Substitutions in a minibinder against a Cellvibrionales globin

We start with a helical minibinder of 86 residues, which sits against a globin from Cellvibrionales using its second, third and fourth helices and a connecting loop.

The target sequence: MSRPQTPYEILGEDGIRRLCETFYGIMDRAPEARELRAMHGRDLSDITDRLTDYLVGWMGGPPRYAEKHGGVCLTEPHAPYHIGPKVTAQWLWCMERALEEIDASEDVREMLRVPFQRIAQAVQNRDTDDSPRDNPNIIAAG

The starting design: MSERLRRLREFVREELEELKKAGGFFRVEAEVIEKLLNREFNEEAVEELREDLKFLRENPKYFGSEDTEREVRKVIRRLERRLERQ

A model of the two together, with the target as the first chain:
């Protein structure tokens, strides 16, 4: 009756760091993530460290992010940005590609699939990418 | 919004603070639910809340200690019971 392993126990801190480095490497090079990449500064090393620390705690490991940064509110830091469905999908695409690239087992990929969607949902703060002027079905004179 | 839905939203907000104390995965899920509560809270939103609680009930064993899982399951049970009365 042993407890199942956490994603942290399966991947380890080194595995989670490799995941995050791979994730941002894919975002940096893939045209499929162009809009998401444009939301980031030139140097991705600090945000890679921050995501690593955050995911360590989130996956069941020690609370590295809280230890270094105090709080861990996920949604407030993203409030100034327009995070709609397109960049949300790009984030998930990059994460799925990163899991594949580090050769993560199918078991840990399945454990993380829906939970990663929940992180992305928590960060998303717009329902559409379109403006009313660009959508012919949005007419002010209803 | 009905007084029934207003009271439900307040109850859920109070229980979410317990999830936030668990940190990590459970704080993320509390923030997802909090966003739902801050939108138009109608009957469709209540159904979405039921789905979110099901997700929480099925996943906590992978993301926390046995003690954390036990405490989170108590919160989820209280929330689900309240929703059954709606």
């Amino acid at each position: 009756m042993s407890r199942p392993q956490t994603p942290y126990e399966i991947l380890g801190e080194d595995g989670i760091r490799r995941l995050c480095e791979t994730f941002y490497g894919i975002m940096d090079r893939a045209p499929e993530a162009r809009e998401l990449r444009a939301m980031h500064g030139r140097d991705l090393s600090d945000i890679t460290d921050r995501l690593t620390d955050y995911l360590v705690g989130w996956m069941g490991g020690p609370p590295r992010y809280a230890e270094k940064h105090g709080g861990v509110c996920l949604t407030e830091p993203h409030a100034p940005y327009h995070i709609g469905p397109k960049v949300t999908a790009q984030w998930l695409w990059c994460m799925e590609r990163a899991l594949e690239e580090i050769d993560a087992s199918e078991d840990v990929r399945e454990m993380l699939r829906v939970p990663f969607q929940r992180i992305a949902q928590a960060v998303q703060n717009r329902d559409t990418d379109d403006s009313p002027r660009d959508n012919p079905n949005i007419i002010a004179a209803g | 919004m009905s007084e029934r839905l207003r009271r439900l939203r307040e109850f859920v907000r109070e229980e979410l603070e317990e999830l936030k104390k668990a940190g990590g995965f459970f704080r993320v899920e509390a923030e997802v639910i909090e966003k739902l509560l801050n939108r138009e809270f109608n009957e469709e939103a209540v159904e979405e809340l039921r789905e979110d609680l099901k997700f929480l009930r099925e996943n906590p064993k992978y993301f926390g200690s046995e003690d954390t899982e036990r405490e989170v399951r108590k919160v989820i049970r209280r929330l689900e019971r309240r929703l059954e009365r709606q």

On helix 2, the binder's Phe25 and Val28 meet a hydrophobic patch around the target's Trp58. Binder residues from helices 2 and 3 gather around the target's Arg118, while the loop and helix 4 reach Arg3, near the target's N-terminus. All the structures and binding effects here are computed, and would need experiments to confirm them. We compare each mutant with the template, meaning the best design so far.

1. It seems from the prediction that the E66Y mutant binds the globin less strongly than the template. On helix 4, Glu66 lies against the target's Arg3, and tyrosine does the same, but the backbone of the binder's Gly64 loses its hydrogen bond to that arginine. That loss, along with the removal of a negative charge beside a positive one, may explain the decline.

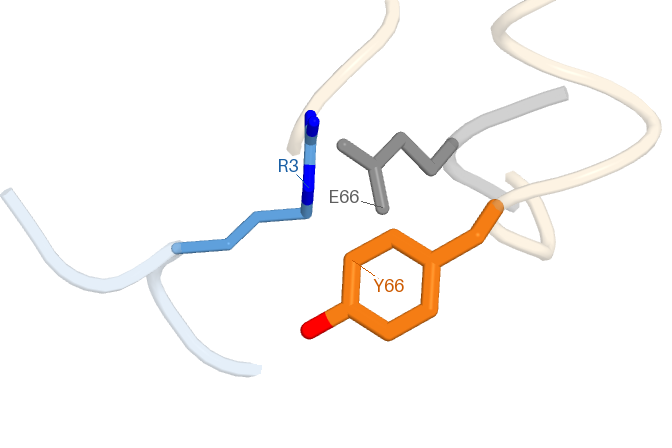
E66Y beside the target's Arg3, with the old side chain in gray, the new one in orange and the target in blue. Dashes in these pictures mark polar contacts in a single prediction; the text counts only contacts that most of the models share.

2. V28L leaves us with a weaker predicted binder. Leucine touches the same target residues as valine, Trp58, Leu74 and Ile119, but its neighbors on helix 2 suffer. Glu29 stops packing against the target's Arg118, and Glu31 loses both its packing and its backbone hydrogen bond with the target's Thr75. The larger side chain probably props the helix away from the surface.

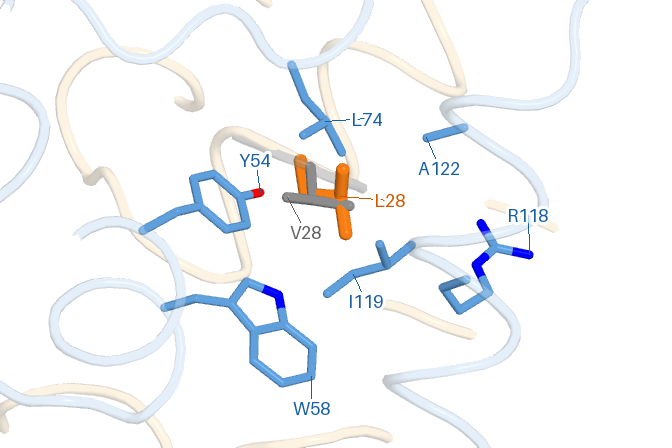
V28L among the target's Tyr54, Trp58, Leu74, Arg118, Ile119 and Ala122.

3. For R27Y, the computed effect on binding is favorable. Arg27, on helix 2, rests on the target's Val72; tyrosine keeps that contact and extends to Cys73. The binder's Glu31 also gains a hydrogen bond to the target's Thr75. An aromatic ring plausibly covers this nonpolar stretch of loop better than a flexible, charged chain. We carry R27Y forward in the template.

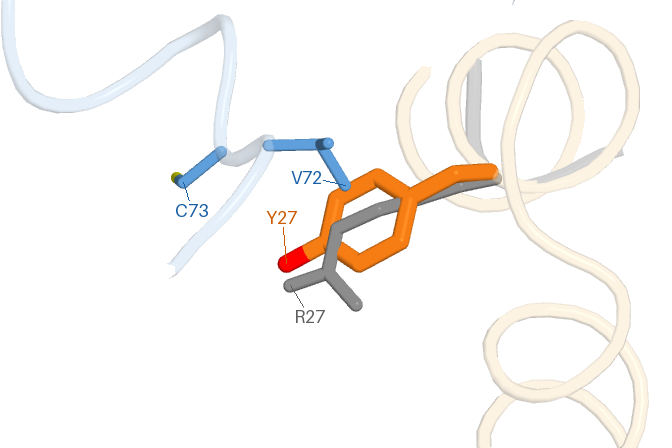
R27Y beside the target's Val72 and Cys73.

4. Per the model, binding after D52R moves sharply downward from the template. Asp52, on helix 3, forms a salt bridge with the target's Arg118. With arginine in its place, the binder cannot be positioned reliably, so we have no new contacts to read. Repulsion between the two positive side chains is a likely cause.

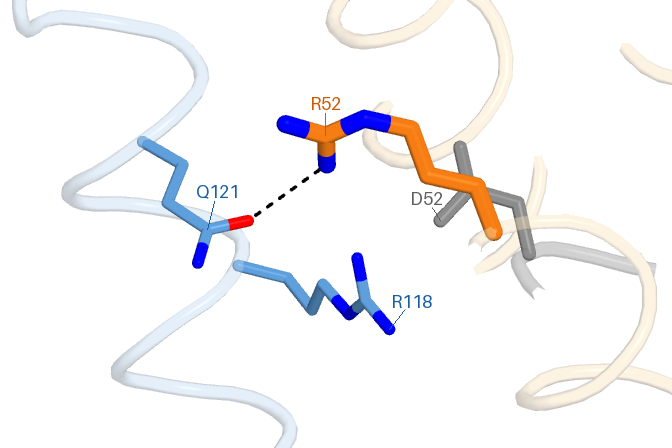
D52R with the target's Arg118 and Gln121.

5. The E69D mutant appears, in the model, to bind less strongly than the template. Glu69 reaches from helix 4 to make a salt bridge with the target's Arg3, whereas aspartate finds no lasting partner. The charge is the same and the chain is one methylene shorter, which suggests that reach matters here.

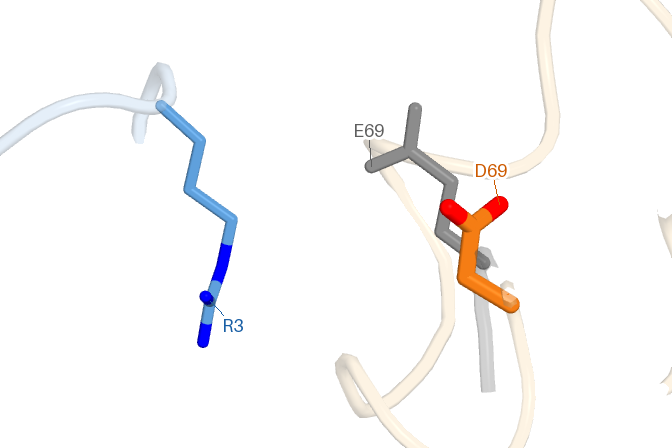
E69D and the target's Arg3.

6. Y27M makes the design a weaker binder by prediction. The tyrosine covers the target's Val72 and Cys73, and methionine settles on neither. Farther away, the binder's Tyr62 trades the target's Pro4 for Pro115, and the binder's Phe63 leaves the target's Pro7 and Met59. Hydrophobicity alone seems insufficient at position 27; the flat, rigid ring may be what suits this loop.

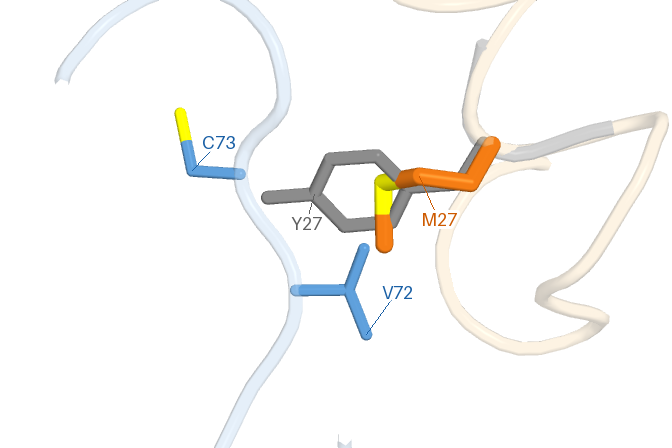
Y27M next to the target's Val72 and Cys73.

7. K35G is computed to be unfavorable for binding. Lys35, on helix 2, lies against the target's Ala122 and hydrogen-bonds to the backbone of Gln121, Ala122 and Gln124, where a target helix ends. Exposed carbonyls at a helix end are natural partners for lysine, and glycine has no side chain to offer them. Other helix 2 contacts slip too, including Tyr27 with the target's Cys73, although the binder's Phe55 picks up the target's Pro115.

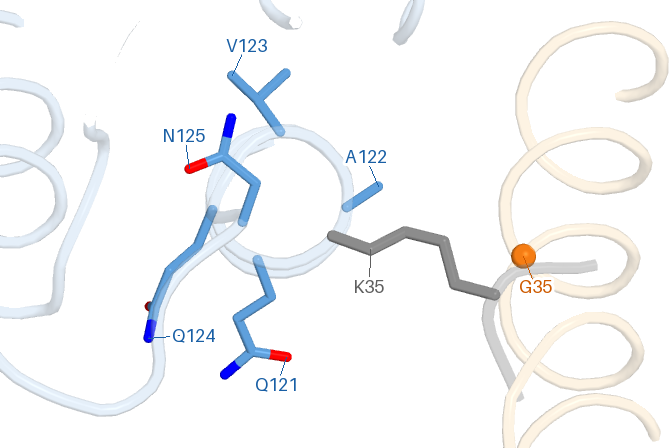
K35G alongside the target's residues Gln121 through Asn125.

8. After V32S, modelled binding falls far below that of the template. Val32, on helix 2, nestles against the target's Arg118 and Ala122, while the serine mutant has no dependable binding arrangement. Presumably valine's methyl groups suit the alanine and the hydrocarbon stem of the arginine, where a small polar group would be costly to bury.

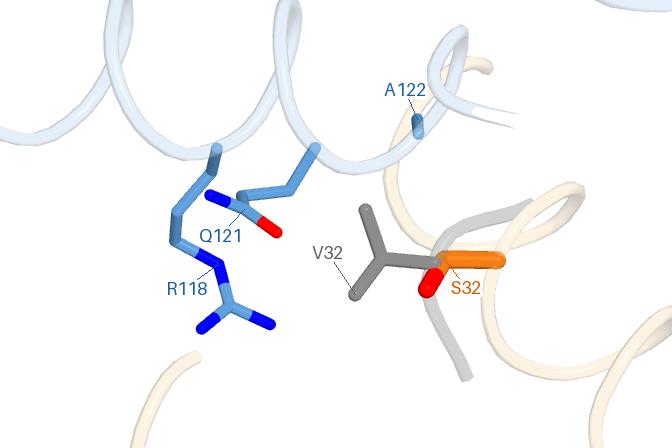
V32S with the target's Arg118, Gln121 and Ala122.

9. It seems that D52L, as modelled, binds less strongly than the template. The salt bridge to the target's Arg118 disappears, leucine only grazes that residue, and the binder shifts. Its Phe25 gains contacts with the target's Pro7 and the Trp58 backbone, but its Lys35, Phe55 and Tyr62 each lose some packing. Position 52 appears to need a side chain that can pair with the arginine's polar tip.

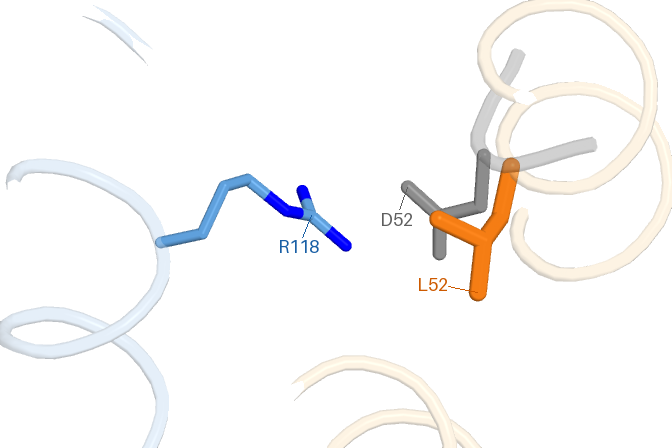
D52L and the target's Arg118.

10. F63I leaves a much weaker predicted binder. From the loop after helix 3, Phe63 fits among the target's Pro7, Met59, Leu112 and Pro115. With isoleucine, the placement of the whole binder becomes uncertain. Both side chains are hydrophobic, so shape is the likely issue: a shorter, branched chain may be unable to span this patch.

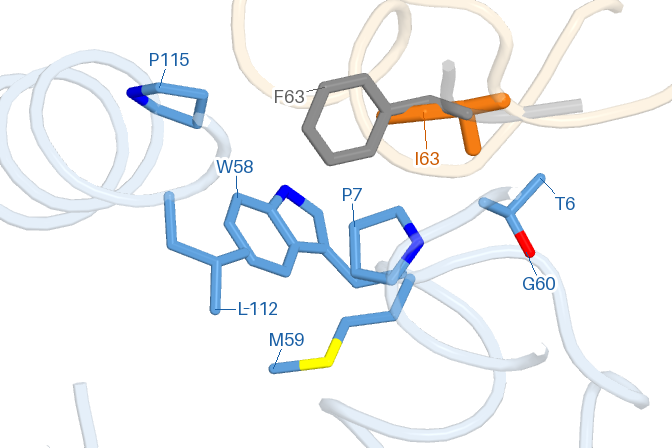
F63I among target residues including Pro7, Trp58, Met59, Leu112 and Pro115.

11. For K61P, the predicted effect is strongly unfavorable. Lys61, near the end of helix 3, touches the target's Pro4 and hydrogen-bonds through its backbone to the target's Arg3. Proline keeps neither interaction. The binder's Phe55 and Phe63 also let go of the target's Arg118 and Pro115, respectively, though its Val28 now reaches that arginine. Proline's constrained backbone may distort the helix end and the loop beyond it.

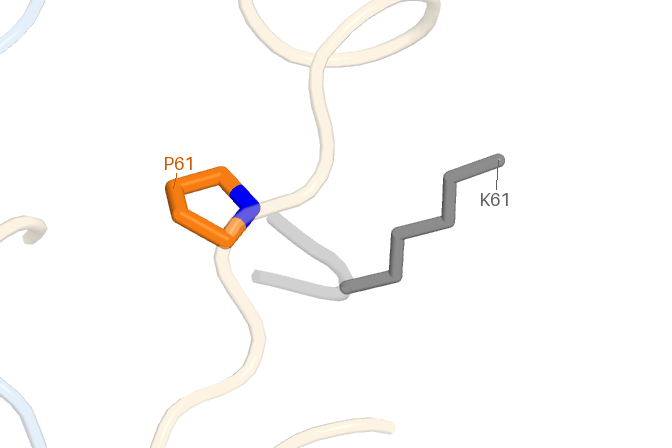
K61P, with the old binder laid onto the new pose and no target residue near enough to draw.

12. Per the model, E31W moves binding downward. Glu31, on helix 2, lies along the target's Cys73 and Leu74, with hydrogen bonds to the backbone of Leu74 and Thr75 and to the Thr75 side chain. Tryptophan leans on the target's Thr75 and Ala122 but makes none of those bonds. Bulk is apparently a poor exchange for a carboxylate that satisfies the loop's hydrogen-bond donors.

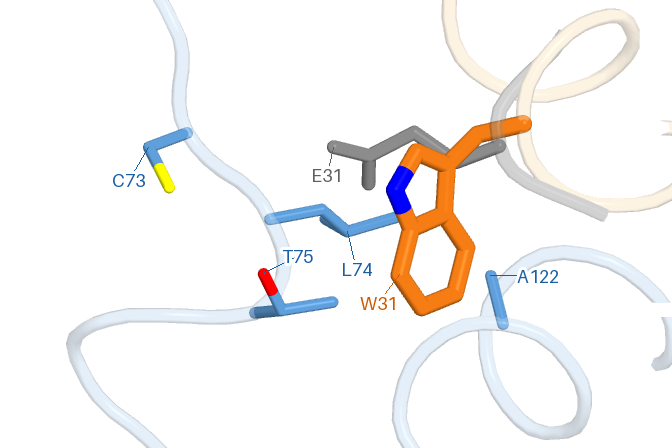
E31W with the target's Cys73, Leu74, Thr75 and Ala122.

13. The V28A mutant is predicted to bind far more strongly than the template. Valine presses against the target's Tyr54, Trp58, Leu74 and Ile119, while alanine only brushes Tyr54, Trp58 and Ile119. The binder's Phe55 gains contact with the target's Pro115, but the contacts alone do not explain so large a gain. Since leucine does worse here, the site may be crowded; alanine also favors a helix more than valine does. V28A joins R27Y in the template.

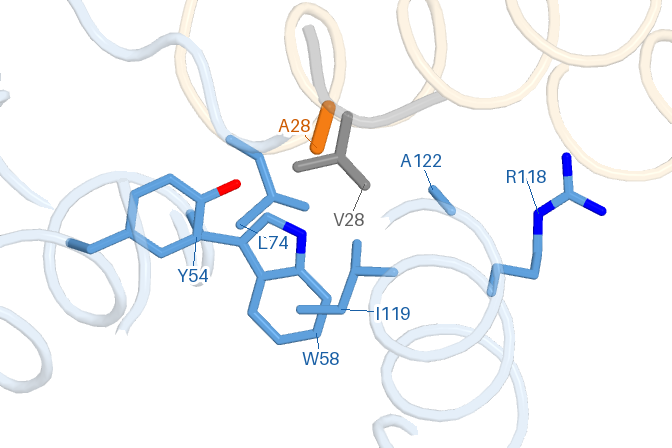
V28A among the target's Tyr54, Trp58, Leu74, Arg118, Ile119 and Ala122.

14. F55W leaves the design about as good a binder in the model. On helix 3, Phe55 lies across the target's Val114, Pro115 and Arg118, and tryptophan covers the same residues. There seems to be room for the larger ring but nothing more for it to engage. The template keeps phenylalanine.

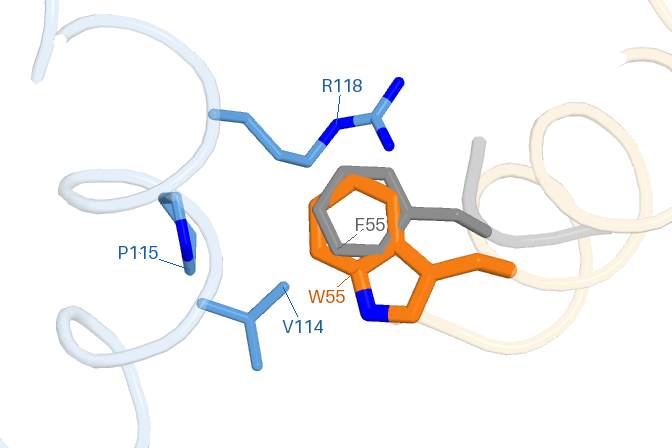
F55W against the target's Val114, Pro115 and Arg118.

15. E29P has a very unfavorable computed effect. Glu29 runs alongside the target's Arg118 and forms a salt bridge with it, and the proline mutant yields no trustworthy pose. The substitution removes the charge and puts a helix-breaking residue inside helix 2. Either could be responsible, and this mutant cannot separate them.

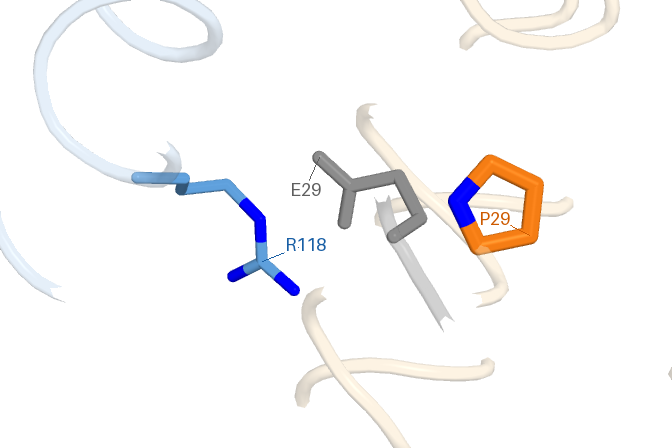
E29P laid onto the earlier design's pose, with the target's Arg118.

16. Per the model, binding after D52N moves upward. The salt bridge with the target's Arg118 becomes a hydrogen bond, and the binder's Phe63 loses contact with the target's Pro115, changes that do not obviously explain a gain. One possibility is that a neutral amide is cheaper to shield from water yet, unlike leucine or arginine, still accepts a hydrogen bond, while the binder's Glu29 supplies the countercharge. We add D52N to the template.

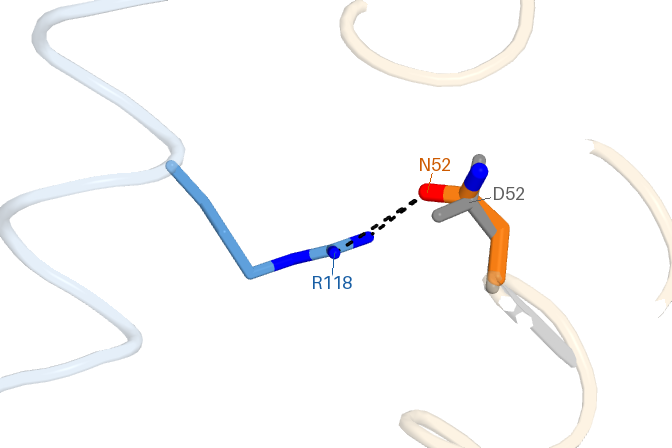
D52N and the target's Arg118.

17. It seems that F55W, now in the presence of Asn52, has about the same predicted binding as the template. Either ring again lies on the target's Val114, Pro115 and Arg118. The binder's Phe63 gains contact with the target's Trp58, Leu112 and Pro115, while the binder's Lys61 leaves the target's Pro4. These rearrangements bring no clear net benefit, and Phe55 stays.

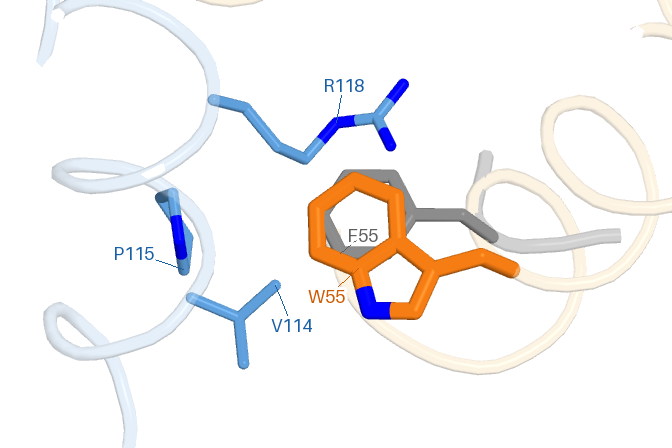
F55W beside the target's Val114, Pro115 and Arg118.

18. K61P, made in the present template, gives a far weaker predicted binder. Here Lys61 simply rests on the target's Pro4, and with proline no binding arrangement can be assigned with confidence. The penalty recurs even though this lysine has no hydrogen bond to the target's Arg3 to lose, which points toward backbone geometry as the cause.

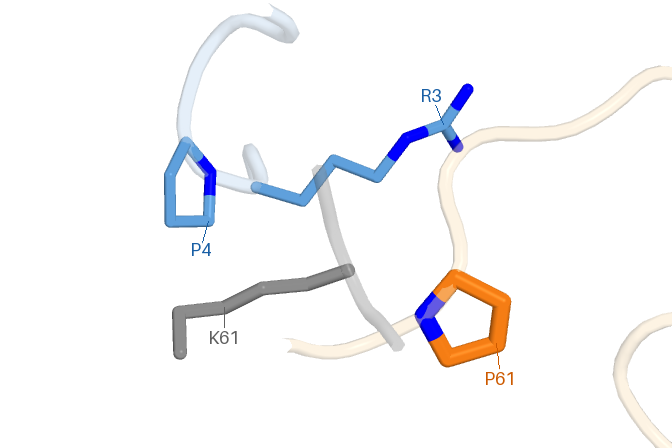
K61P with the target's Arg3 and Pro4.

The best design is therefore R27Y/V28A/D52N. It is predicted to bind far better than the starting design, and its interface is modelled with confidence.

The final sequence: MSERLRRLREFVREELEELKKAGGFFYAEAEVIEKLLNREFNEEAVEELRENLKFLRENPKYFGSEDTEREVRKVIRRLERRLERQ

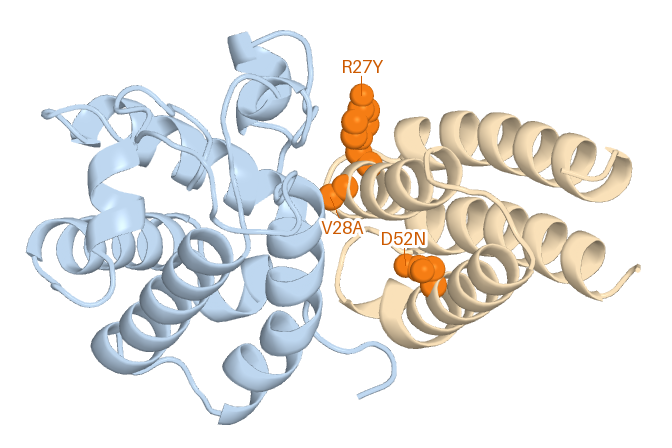
The whole final complex, with the target in pale blue, the binder in pale orange and the R27Y/V28A/D52N side chains as orange spheres.

So what does this globin want from a binder? Around the target's Arg118, the predictions favor a mixture of polar and nonpolar binder residues: Glu29 for a salt bridge, Asn52 for a hydrogen bond, Val32 for packing, and an aromatic ring at 55, where phenylalanine and tryptophan do about equally well. Along the target's loop from Val72 to Thr75, they favor tyrosine at binder position 27 and a hydrogen-bonding glutamate at 31. Position 28, facing the target's Trp58, does best with a small alanine, and a lysine at 35 suits the backbone at the end of the target's helix.

Toward the target's N-terminus, the predictions favor glutamates at binder positions 66 and 69 beside the target's Arg3. They also prefer phenylalanine to isoleucine at 63, although that ring has no steady contact in the final model. They argue against proline at 29 or 61, a positive or purely hydrophobic side chain at 52, a small polar one at 32, a shortened acid at 69, and added bulk at 28.